# Side-chain changes in a minibinder against a Psychrobacter thioesterase family protein

Target sequence: MSNHTTSGAQSPLFTADYRVYINHTDAGGIVYHANHLVFFENCRRDWFTQLGLDGYFLKTDAGEIQHFVVSKVELDYRHAILLDETISVRVDTVELKPASIVFYQSIWRTHLDGDTKLSSGKVVIACVQNNVKSKDNDNDSQTAKPAMRPIRVPKVLYDSICAALSQQQGI

Starting minibinder, 81 residues: NQRLFYFTEDVYVEVERDGNDVRVVIVFEDGDVVELDFENFVGDSLTITVRVGDYTVTIDLELIGDVLFIEDVEVERRPRQ

Structure prediction before any mutation:
């Protein structure tokens, strides 16, 4: 009932630290806004590795590549990320849907006396599958657009995320 | 390959597409600039919402027949809570 001892109640699903290098920044040592998305993606990829999912790209038994594209992004920029600092990037939680995953992520600067949120994002990832090895005999005049098709969230990923969400909620 | 512009009272939006890469630039009336890059954009649509200071800007992009469109730009100004 009372979440007044809440400091641990909403632990993130995953967190990882990243060092900021000069290739992330403008000439003044401030991380480009676009690179906040890169840090979010690196964090999602590292989380999938922790879940044992062969990284960010999943392979079927038939060798098909299943991966993710961003269909919607909501970004809240609060403070600059600086050259040479180490930032903490989180997967705070997700909303798991049949054919998409909604990631809630944040970037933090840690201090001895507390943490400062630098930015946050809601990133909607749709699952897609590349056609395997495009047919060997394919002299077909079809457009390049059939090279990928939308898919449901792969079962192994869906089940792993469900388990992680259950642990986060204490169920 | 495509370069699109959208003007409102509070923001200026430029969207540039080169192949499958999309660059979005938002210029706020106070001089702040947000630039975003989306590599390998292959979907039919992309919705972008950015909050900087008191502004929230939502940009809807649609790809129809290999032609990119800015379908809508909404701007909201509210103090942070």
């Amino acid at each position: 009932m009372s979440n007044h001892t809440t400091s641990g109640a909403q632990s993130p699903l995953f967190t990882a630290d990243y060092r900021v290098y000069i290739n992330h920044t403008d000439a003044g040592g401030i991380v480009y806004h676009a690179n906040h998305l890169v840090f979010f993606e690196n964090c999602r990829r590292d989380w999938f590795t922790q879940l044992g999912l062969d990284g960010y790209f999943l392979k079927t038994d038939a060798g098909e590549i299943q991966h993710f594209v961003v269909s919607k992004v909501e970004l809240d920029y609060r403070h600059a990320i600086l050259l040479d600092e180490t930032i903490s990037v989180r997967v705070d939680t997700v909303e798991l849907k049949p054919a998409s995953i909604v990631f809630y992520q944040s970037i933090w600067r840690t201090h001895l006396d507390g943490d400062t949120k630098l930015s946050s994002g809601k990133v909607v990832i749709a699952c897609v599958q590349n056609n395997v090895k495009s047919k060997d005999n394919d002299n077909d005049s079809q457009t390049a657009k059939p090279a990928m098709r939308p898919i449901r969230v792969p079962k192994v990923l869906y089940d792993s995320i469900c388990a992680a969400l259950s642990q986060q909620q204490g169920i | 390959n495509q370069r699109l512009f959208y003007f409102t009272e509070d923001v200026y939006v430029e969207v540039e597409r080169d192949g499958n890469d999309v660059r979005v630039v938002i210029v706020f009336e106070d001089g702040d600039v947000v630039e975003l890059d989306f590599e390998n954009f292959v979907g039919d649509s992309l919705t972008i919402t950015v909050r900087v200071g008191d502004y929230t800007v939502t940009i809807d992009l649609e790809l129809i027949g290999d032609v990119l469109f800015i379908e809508d730009v909404e701007v909201e100004r509210r103090p942070r809570q």

The site on this Psychrobacter thioesterase family protein centred on an exposed β-strand edge, running from Ser71 to Tyr77, beside the helical residues His33, Ala34 and Leu37. All structures and binding outcomes described here were predicted by computation, not measured in a laboratory.

In the starting design, strand 5 of the binder paired with the target edge through backbone hydrogen bonds from Thr47, Thr49 and Arg51. On the alternate face of that strand, Ile48 rested against target Val73, while Val50 and Val52 met target Tyr77. Binder strand 4 added nonpolar contacts through Val34, Leu36 and Phe38. Each variant was made from, and compared with, the best design so far, called the incumbent.

## Leucine 36 to valine and isoleucine 48 to tryptophan

Changing leucine 36 to valine and isoleucine 48 to tryptophan gave a far poorer predicted binder. Binder Leu36 had lain against target Leu75, and Ile48 against target Val73, but the variant could not be placed reliably. Valine may have been too short or tryptophan too bulky; the pair did not separate these possibilities.

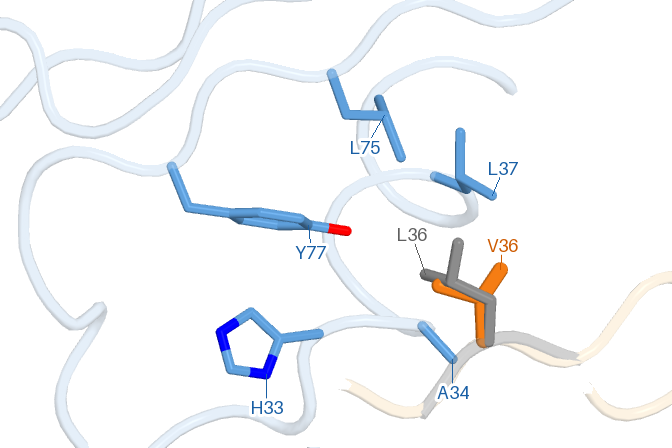
Leucine 36 to valine, overlaid on the earlier pose, with the old side chain gray, the new one orange, and target His33, Ala34, Leu37, Leu75 and Tyr77 blue. The close-ups each come from a single predicted structure, whose polar contacts are dashed; the discussion ignores those that don't recur across predictions.

## Arginine 51 to methionine and aspartate 66 to threonine

The predicted effect of arginine 51 to methionine with aspartate 66 to threonine was strongly negative. Binder Arg51 had made backbone bonds to target Leu75 and Tyr77 and lain against Asp76, whereas binder Asp66 had no stable contact. No dependable pose remained, perhaps because a positive charge was removed beside the target's aspartate.

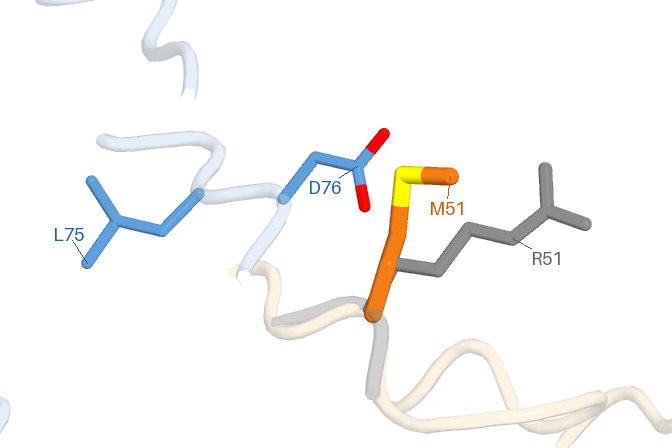
Arginine 51 to methionine, overlaid on the earlier pose beside target Leu75 and Asp76.

## Glutamate 35 to lysine and leucine 46 to alanine

Together, glutamate 35 to lysine and leucine 46 to alanine were expected to reduce affinity greatly. Binder Glu35 had formed a backbone bond with target Ala34, and Leu46 had only grazed target Val70, Ser71 and Lys72. These contacts did not readily explain why the variant's placement became uncertain, although alanine offers less nonpolar surface and suits strands less well.

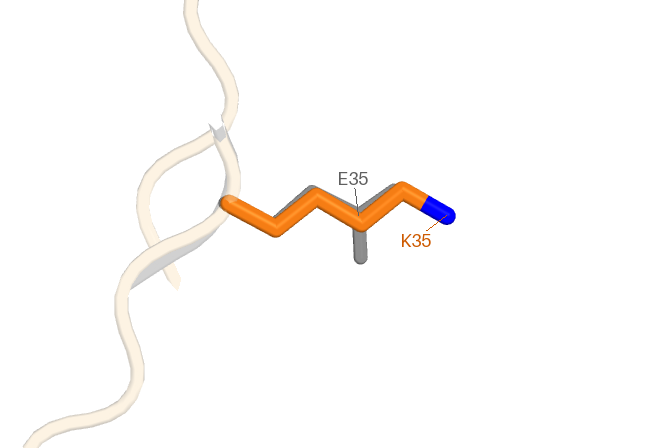
Glutamate 35 to lysine, overlaid on the earlier pose, with no target residue near enough to draw.

## Valine 34 to isoleucine and isoleucine 64 to aspartate

The variant carrying valine 34 to isoleucine and isoleucine 64 to aspartate was a better predicted binder and became the incumbent. Binder Ile34 kept the contact with target His33 and also reached Tyr77. Binder position 64, on strand 6, made no lasting contact before or after. Isoleucine's extra carbon, added without losing the β-branching that suits strands, was the likelier source of the gain, though neither change was tested alone.

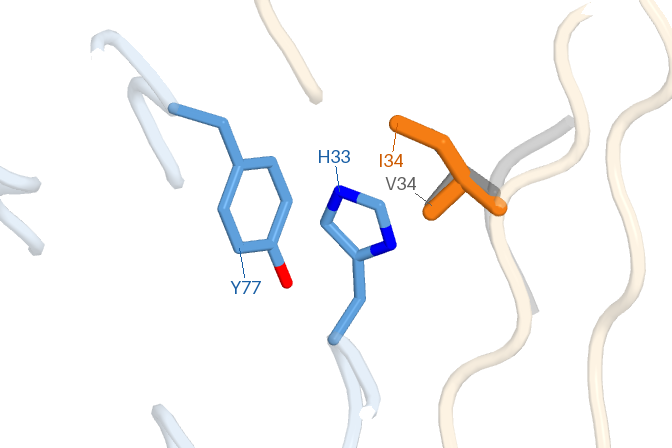
Valine 34 to isoleucine, with target His33 and Tyr77.

## Valine 33 to isoleucine and arginine 80 to serine

With valine 33 to isoleucine and arginine 80 to serine, the design was inferior by the score. Either residue at binder position 33 merely brushed target His33. In a binder loop, Arg80 had formed a salt bridge with target Asp76 and a hydrogen bond to the backbone of Tyr77, despite the nearby like charge of target Arg78. Serine kept neither interaction, a loss that may have mattered with no new contact to offset it.

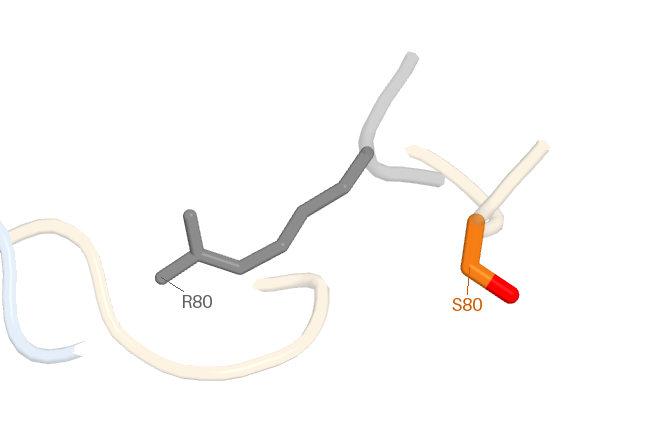
Arginine 80 to serine, with the old binder overlaid on the new pose and no target residue within drawing range.

## Leucine 46 to methionine and isoleucine 48 to tryptophan

Combining leucine 46 to methionine with isoleucine 48 to tryptophan was expected to give a much weaker binder. In the incumbent, Leu46 lay against target Val70 and Ser71, and Ile48 against target Val73. For the second time, a variant containing Trp48 lacked a credible pose, suggesting that the large indole ring did not fit beside the paired strands.

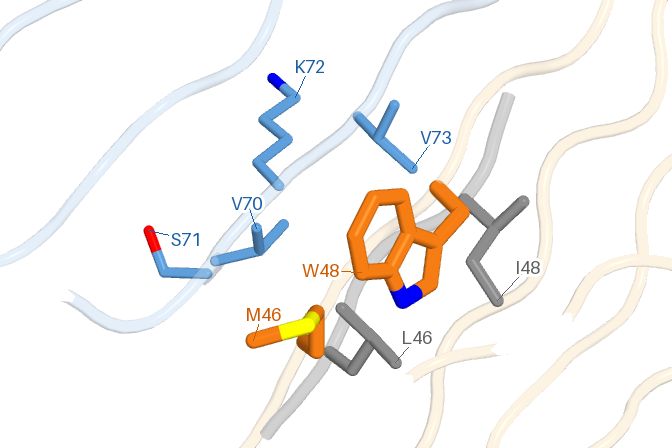
Leucine 46 to methionine and isoleucine 48 to tryptophan, overlaid on the earlier pose with target Val70, Ser71, Lys72 and Val73.

## Valine 33 to isoleucine, glycine 43 to leucine and leucine 63 to arginine

The predicted effect of valine 33 to isoleucine, glycine 43 to leucine and leucine 63 to arginine was positive, and all were carried forward. Binder Ile33 still only skimmed target His33, and position 63 remained without a steady partner. Binder Leu43, however, extended from its loop onto target Val69 and Ser71, where glycine had offered no side chain. This added nonpolar cover plausibly helped, although its contribution was not isolated.

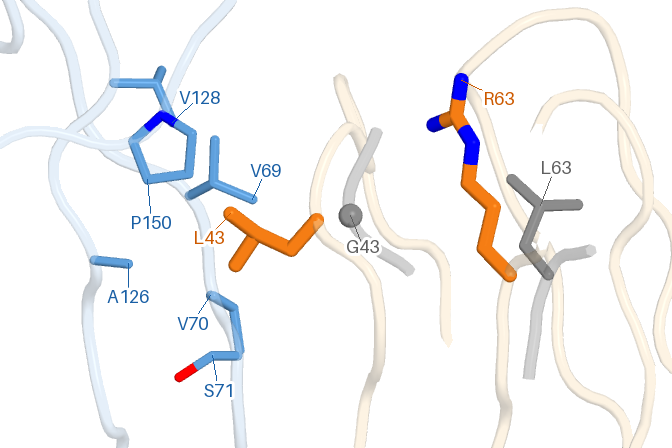
Glycine 43 to leucine and leucine 63 to arginine, with target Val69, Val70, Ser71, Ala126, Val128 and Pro150.

## Isoleucine 34 to phenylalanine, leucine 46 to phenylalanine and arginine 51 to isoleucine

Changing isoleucine 34 to phenylalanine, leucine 46 to phenylalanine and arginine 51 to isoleucine produced a far poorer predicted binder. Binder Ile34 had fitted against target His33 and Tyr77, and Leu46 against target Val70 and Ser71. Rigid rings may have crowded these sites, while Ile51 offered no charge to target Asp76. The modelled complex was too uncertain to distinguish among these causes.

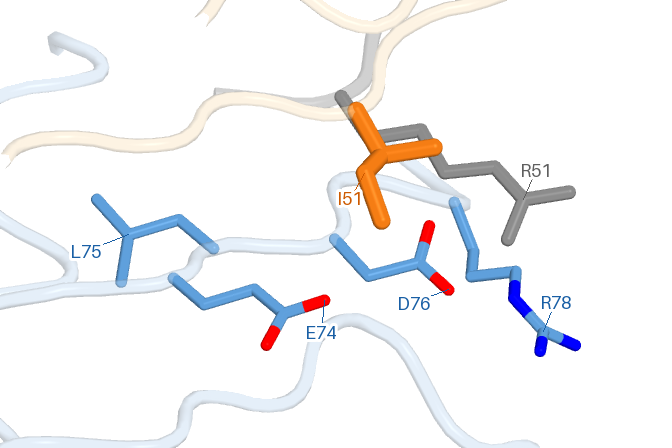
Arginine 51 to isoleucine, with target Glu74, Leu75, Asp76 and Arg78.

## Isoleucine 34 to glutamine, leucine 36 to lysine and threonine 49 to asparagine

Isoleucine 34 to glutamine, leucine 36 to lysine and threonine 49 to asparagine were jointly expected to reduce affinity sharply. Binder Ile34 and Leu36 had covered a largely nonpolar patch of target His33, Tyr77, Leu37 and Leu75, where burying an amide or a charge would probably be costly. Asparagine also favors strands less than Thr49, whose backbone had paired with target Val73 and Leu75. No reliable arrangement emerged.

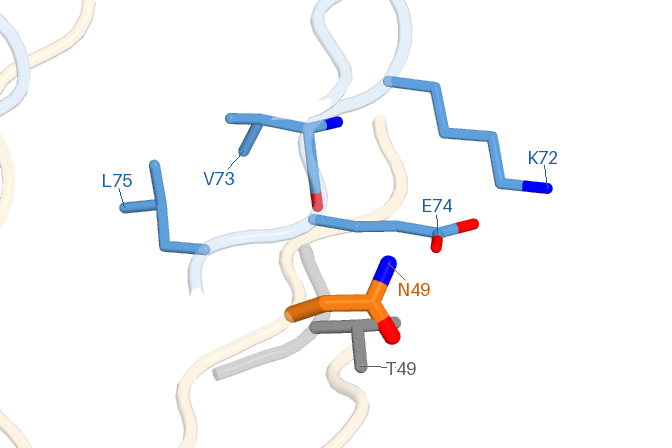
Threonine 49 to asparagine, overlaid on the earlier pose with target Lys72, Val73, Glu74 and Leu75.

## Leucine 36 to aspartate and arginine 51 to glutamine

A variant with leucine 36 to aspartate and arginine 51 to glutamine was far inferior by the score, and its position on the target was unresolved. The old pose would have put a carboxylate against target Leu37 and Leu75, a likely penalty. Glutamine also removed the binder's positive charge near target Asp76, and any relief of repulsion from target Arg78 was apparently insufficient.

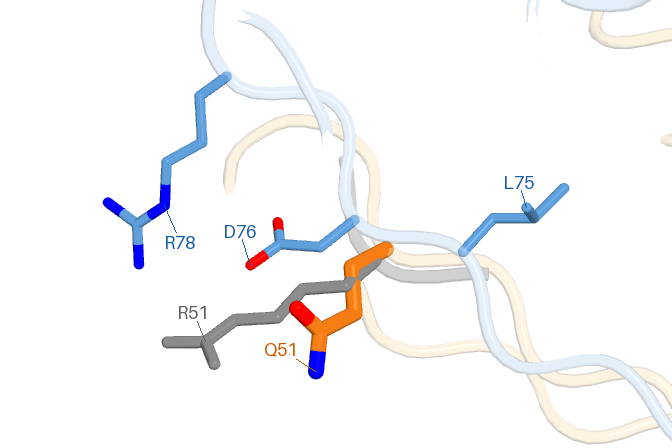
Arginine 51 to glutamine, overlaid on the earlier pose with target Leu75, Asp76 and Arg78.

## Glutamate 35 to valine, valine 50 to tyrosine and arginine 80 to tryptophan

For glutamate 35 to valine, valine 50 to tyrosine and arginine 80 to tryptophan, the predicted effect was strongly negative. No trustworthy pose was found. Tyrosine may have been too large where binder Val50 had met target Tyr77, and tryptophan could not replace the salt bridge to target Asp76. Binder Glu35 had bonded to target Ala34 through its backbone, so the role of its side chain stayed unclear.

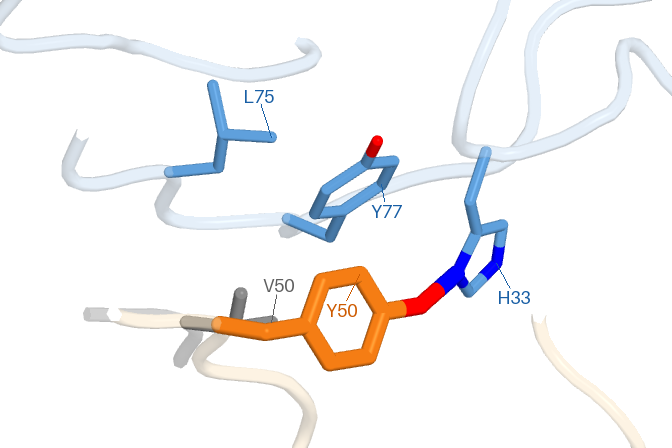
Valine 50 to tyrosine, with target His33, Leu75 and Tyr77.

## Asparagine 40 to tyrosine, valine 50 to proline and arginine 51 to asparagine

After asparagine 40 to tyrosine, valine 50 to proline and arginine 51 to asparagine, the design was expected to be a much weaker binder. Binder Asn40 had hydrogen-bonded from a loop to target His67, while Val50 and Arg51 had engaged target Leu75 through Tyr77. Proline lacks an amide hydrogen and distorts strands, making it a reasonable suspect for the loss of a well-defined pose, though the other changes could have contributed.

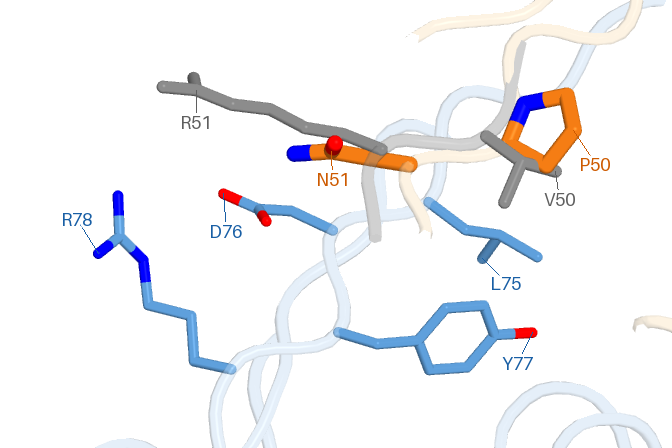
Arginine 51 to asparagine and valine 50 to proline, overlaid on the earlier pose with target Leu75, Asp76, Tyr77 and Arg78.

## Aspartate 37 to lysine, valine 50 to leucine and arginine 80 to tyrosine

The predicted effect of aspartate 37 to lysine, valine 50 to leucine and arginine 80 to tyrosine was roughly neutral, and the incumbent stayed. Binder position 37 grazed target Leu37 with either charge. Leu50 contacted target Leu75 instead of Tyr77, and Tyr80 lost arginine's bonds to target Asp76 and Tyr77. The salt bridge was thus dispensable here, perhaps because the other changes compensated.

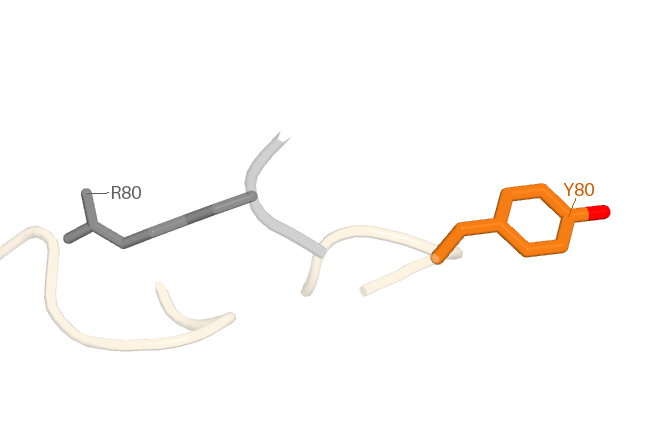
Arginine 80 to tyrosine, with the old binder overlaid on the new pose and no target residue close enough to show.

## Glutamate 35 to aspartate and isoleucine 48 to leucine

Glutamate 35 to aspartate with isoleucine 48 to leucine yielded a poorer predicted binder. Binder Asp35 lost the backbone bond to target Ala34 and kept only a faint contact, although binder Leu36 now leaned on that alanine. Leu48 still met target Val73. Both replacements favor strands less than the residues they displaced, which may have loosened the backbone geometry.

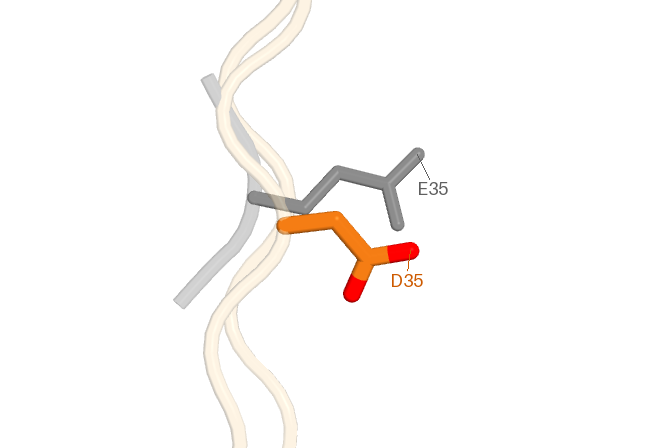
Glutamate 35 to aspartate, with no target residue near enough to draw.

## Asparagine 40 to glutamine and isoleucine 48 to tryptophan

Pairing asparagine 40 to glutamine with isoleucine 48 to tryptophan was expected to reduce affinity greatly. The variant had no convincing placement. The longer amide may have disturbed the bond to target His67, but Trp48 had now fared badly with three different companions, strengthening the inference that space beside target Val73 was limited.

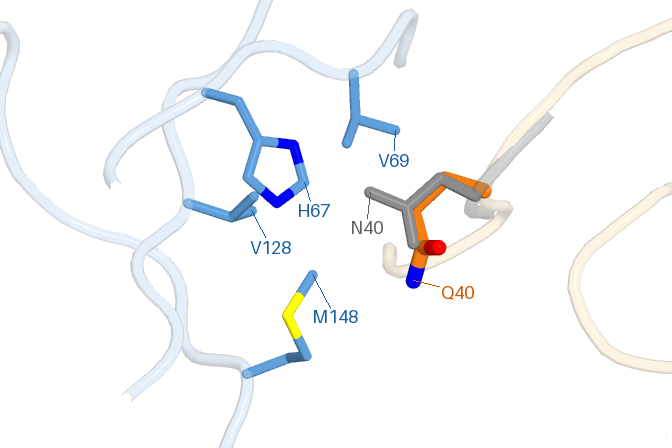
Asparagine 40 to glutamine, overlaid on the earlier pose with target His67, Val69, Val128 and Met148.

## Isoleucine 48 to valine and threonine 49 to isoleucine

Isoleucine 48 to valine and threonine 49 to isoleucine were together expected to enhance affinity, and both entered the incumbent. Binder Val48 still rested on target Val73, while Ile49 retained the backbone bonds to target Val73 and Leu75 and the contact with Glu74. The unchanged contacts did not explain the gain. Both new residues are β-branched and may have refined the fit while preserving the strand.

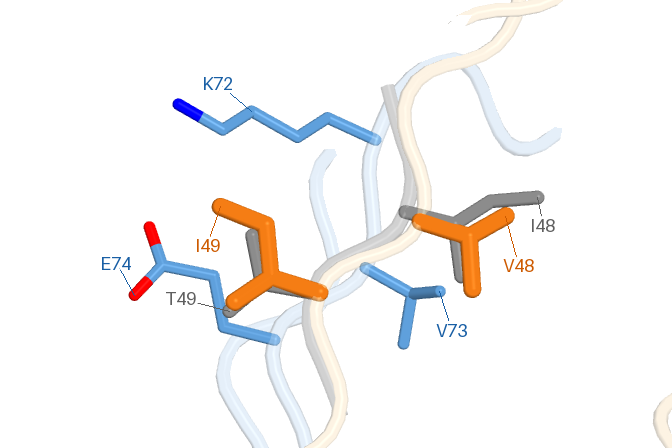
Threonine 49 to isoleucine and isoleucine 48 to valine, with target Lys72, Val73 and Glu74.

## The final design

This last incumbent was the best overall, a far better predicted binder than the starting design, with a confidently modelled interface. It carried Ile33, Ile34, Leu43, Val48, Ile49, Arg63 and Asp64 in place of the original residues.

Final sequence: NQRLFYFTEDVYVEVERDGNDVRVVIVFEDGDIIELDFENFVLDSLTVIVRVGDYTVTIDLERDGDVLFIEDVEVERRPRQ

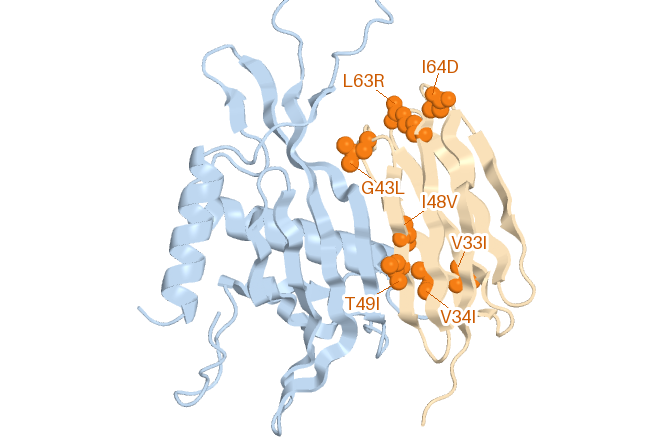
The final complex, with the target pale blue, the binder pale orange, and side chains that differ from the start as orange spheres.

## What this target wants from a binder

The predictions favored a regular strand paired with the target's edge through the backbones of binder positions 47, 49 and 51, supported by the backbone bond from Glu35 to target Ala34. The β-branched run of Thr47, Val48, Ile49 and Val50 suited this arrangement. Arginine appeared preferable at position 51, beside target Asp76, since every variant replacing it fared much worse.

Around the paired strands, the predictions favored mostly medium-sized nonpolar side chains. Binder Ile34 covered target His33 and Tyr77, Leu36 met target Leu75, and Val50 and Val52 lay against target Tyr77. The unchanged Phe38 sat among target Leu37, Val70 and Val73. Nearby, binder Val42, Leu43 and Leu46 extended the cover to target Met148 and Val69 through Ser71.

The predictions disfavored tryptophan at binder position 48 most consistently. They also weighed against variants with aromatic rings at 34, 46 or 50, polar or charged residues at 34 or 36, shorter side chains at 36 or 46, replacements for Glu35, or proline in the pairing strand. Because every variant combined changes, each of these preferences remained an inference.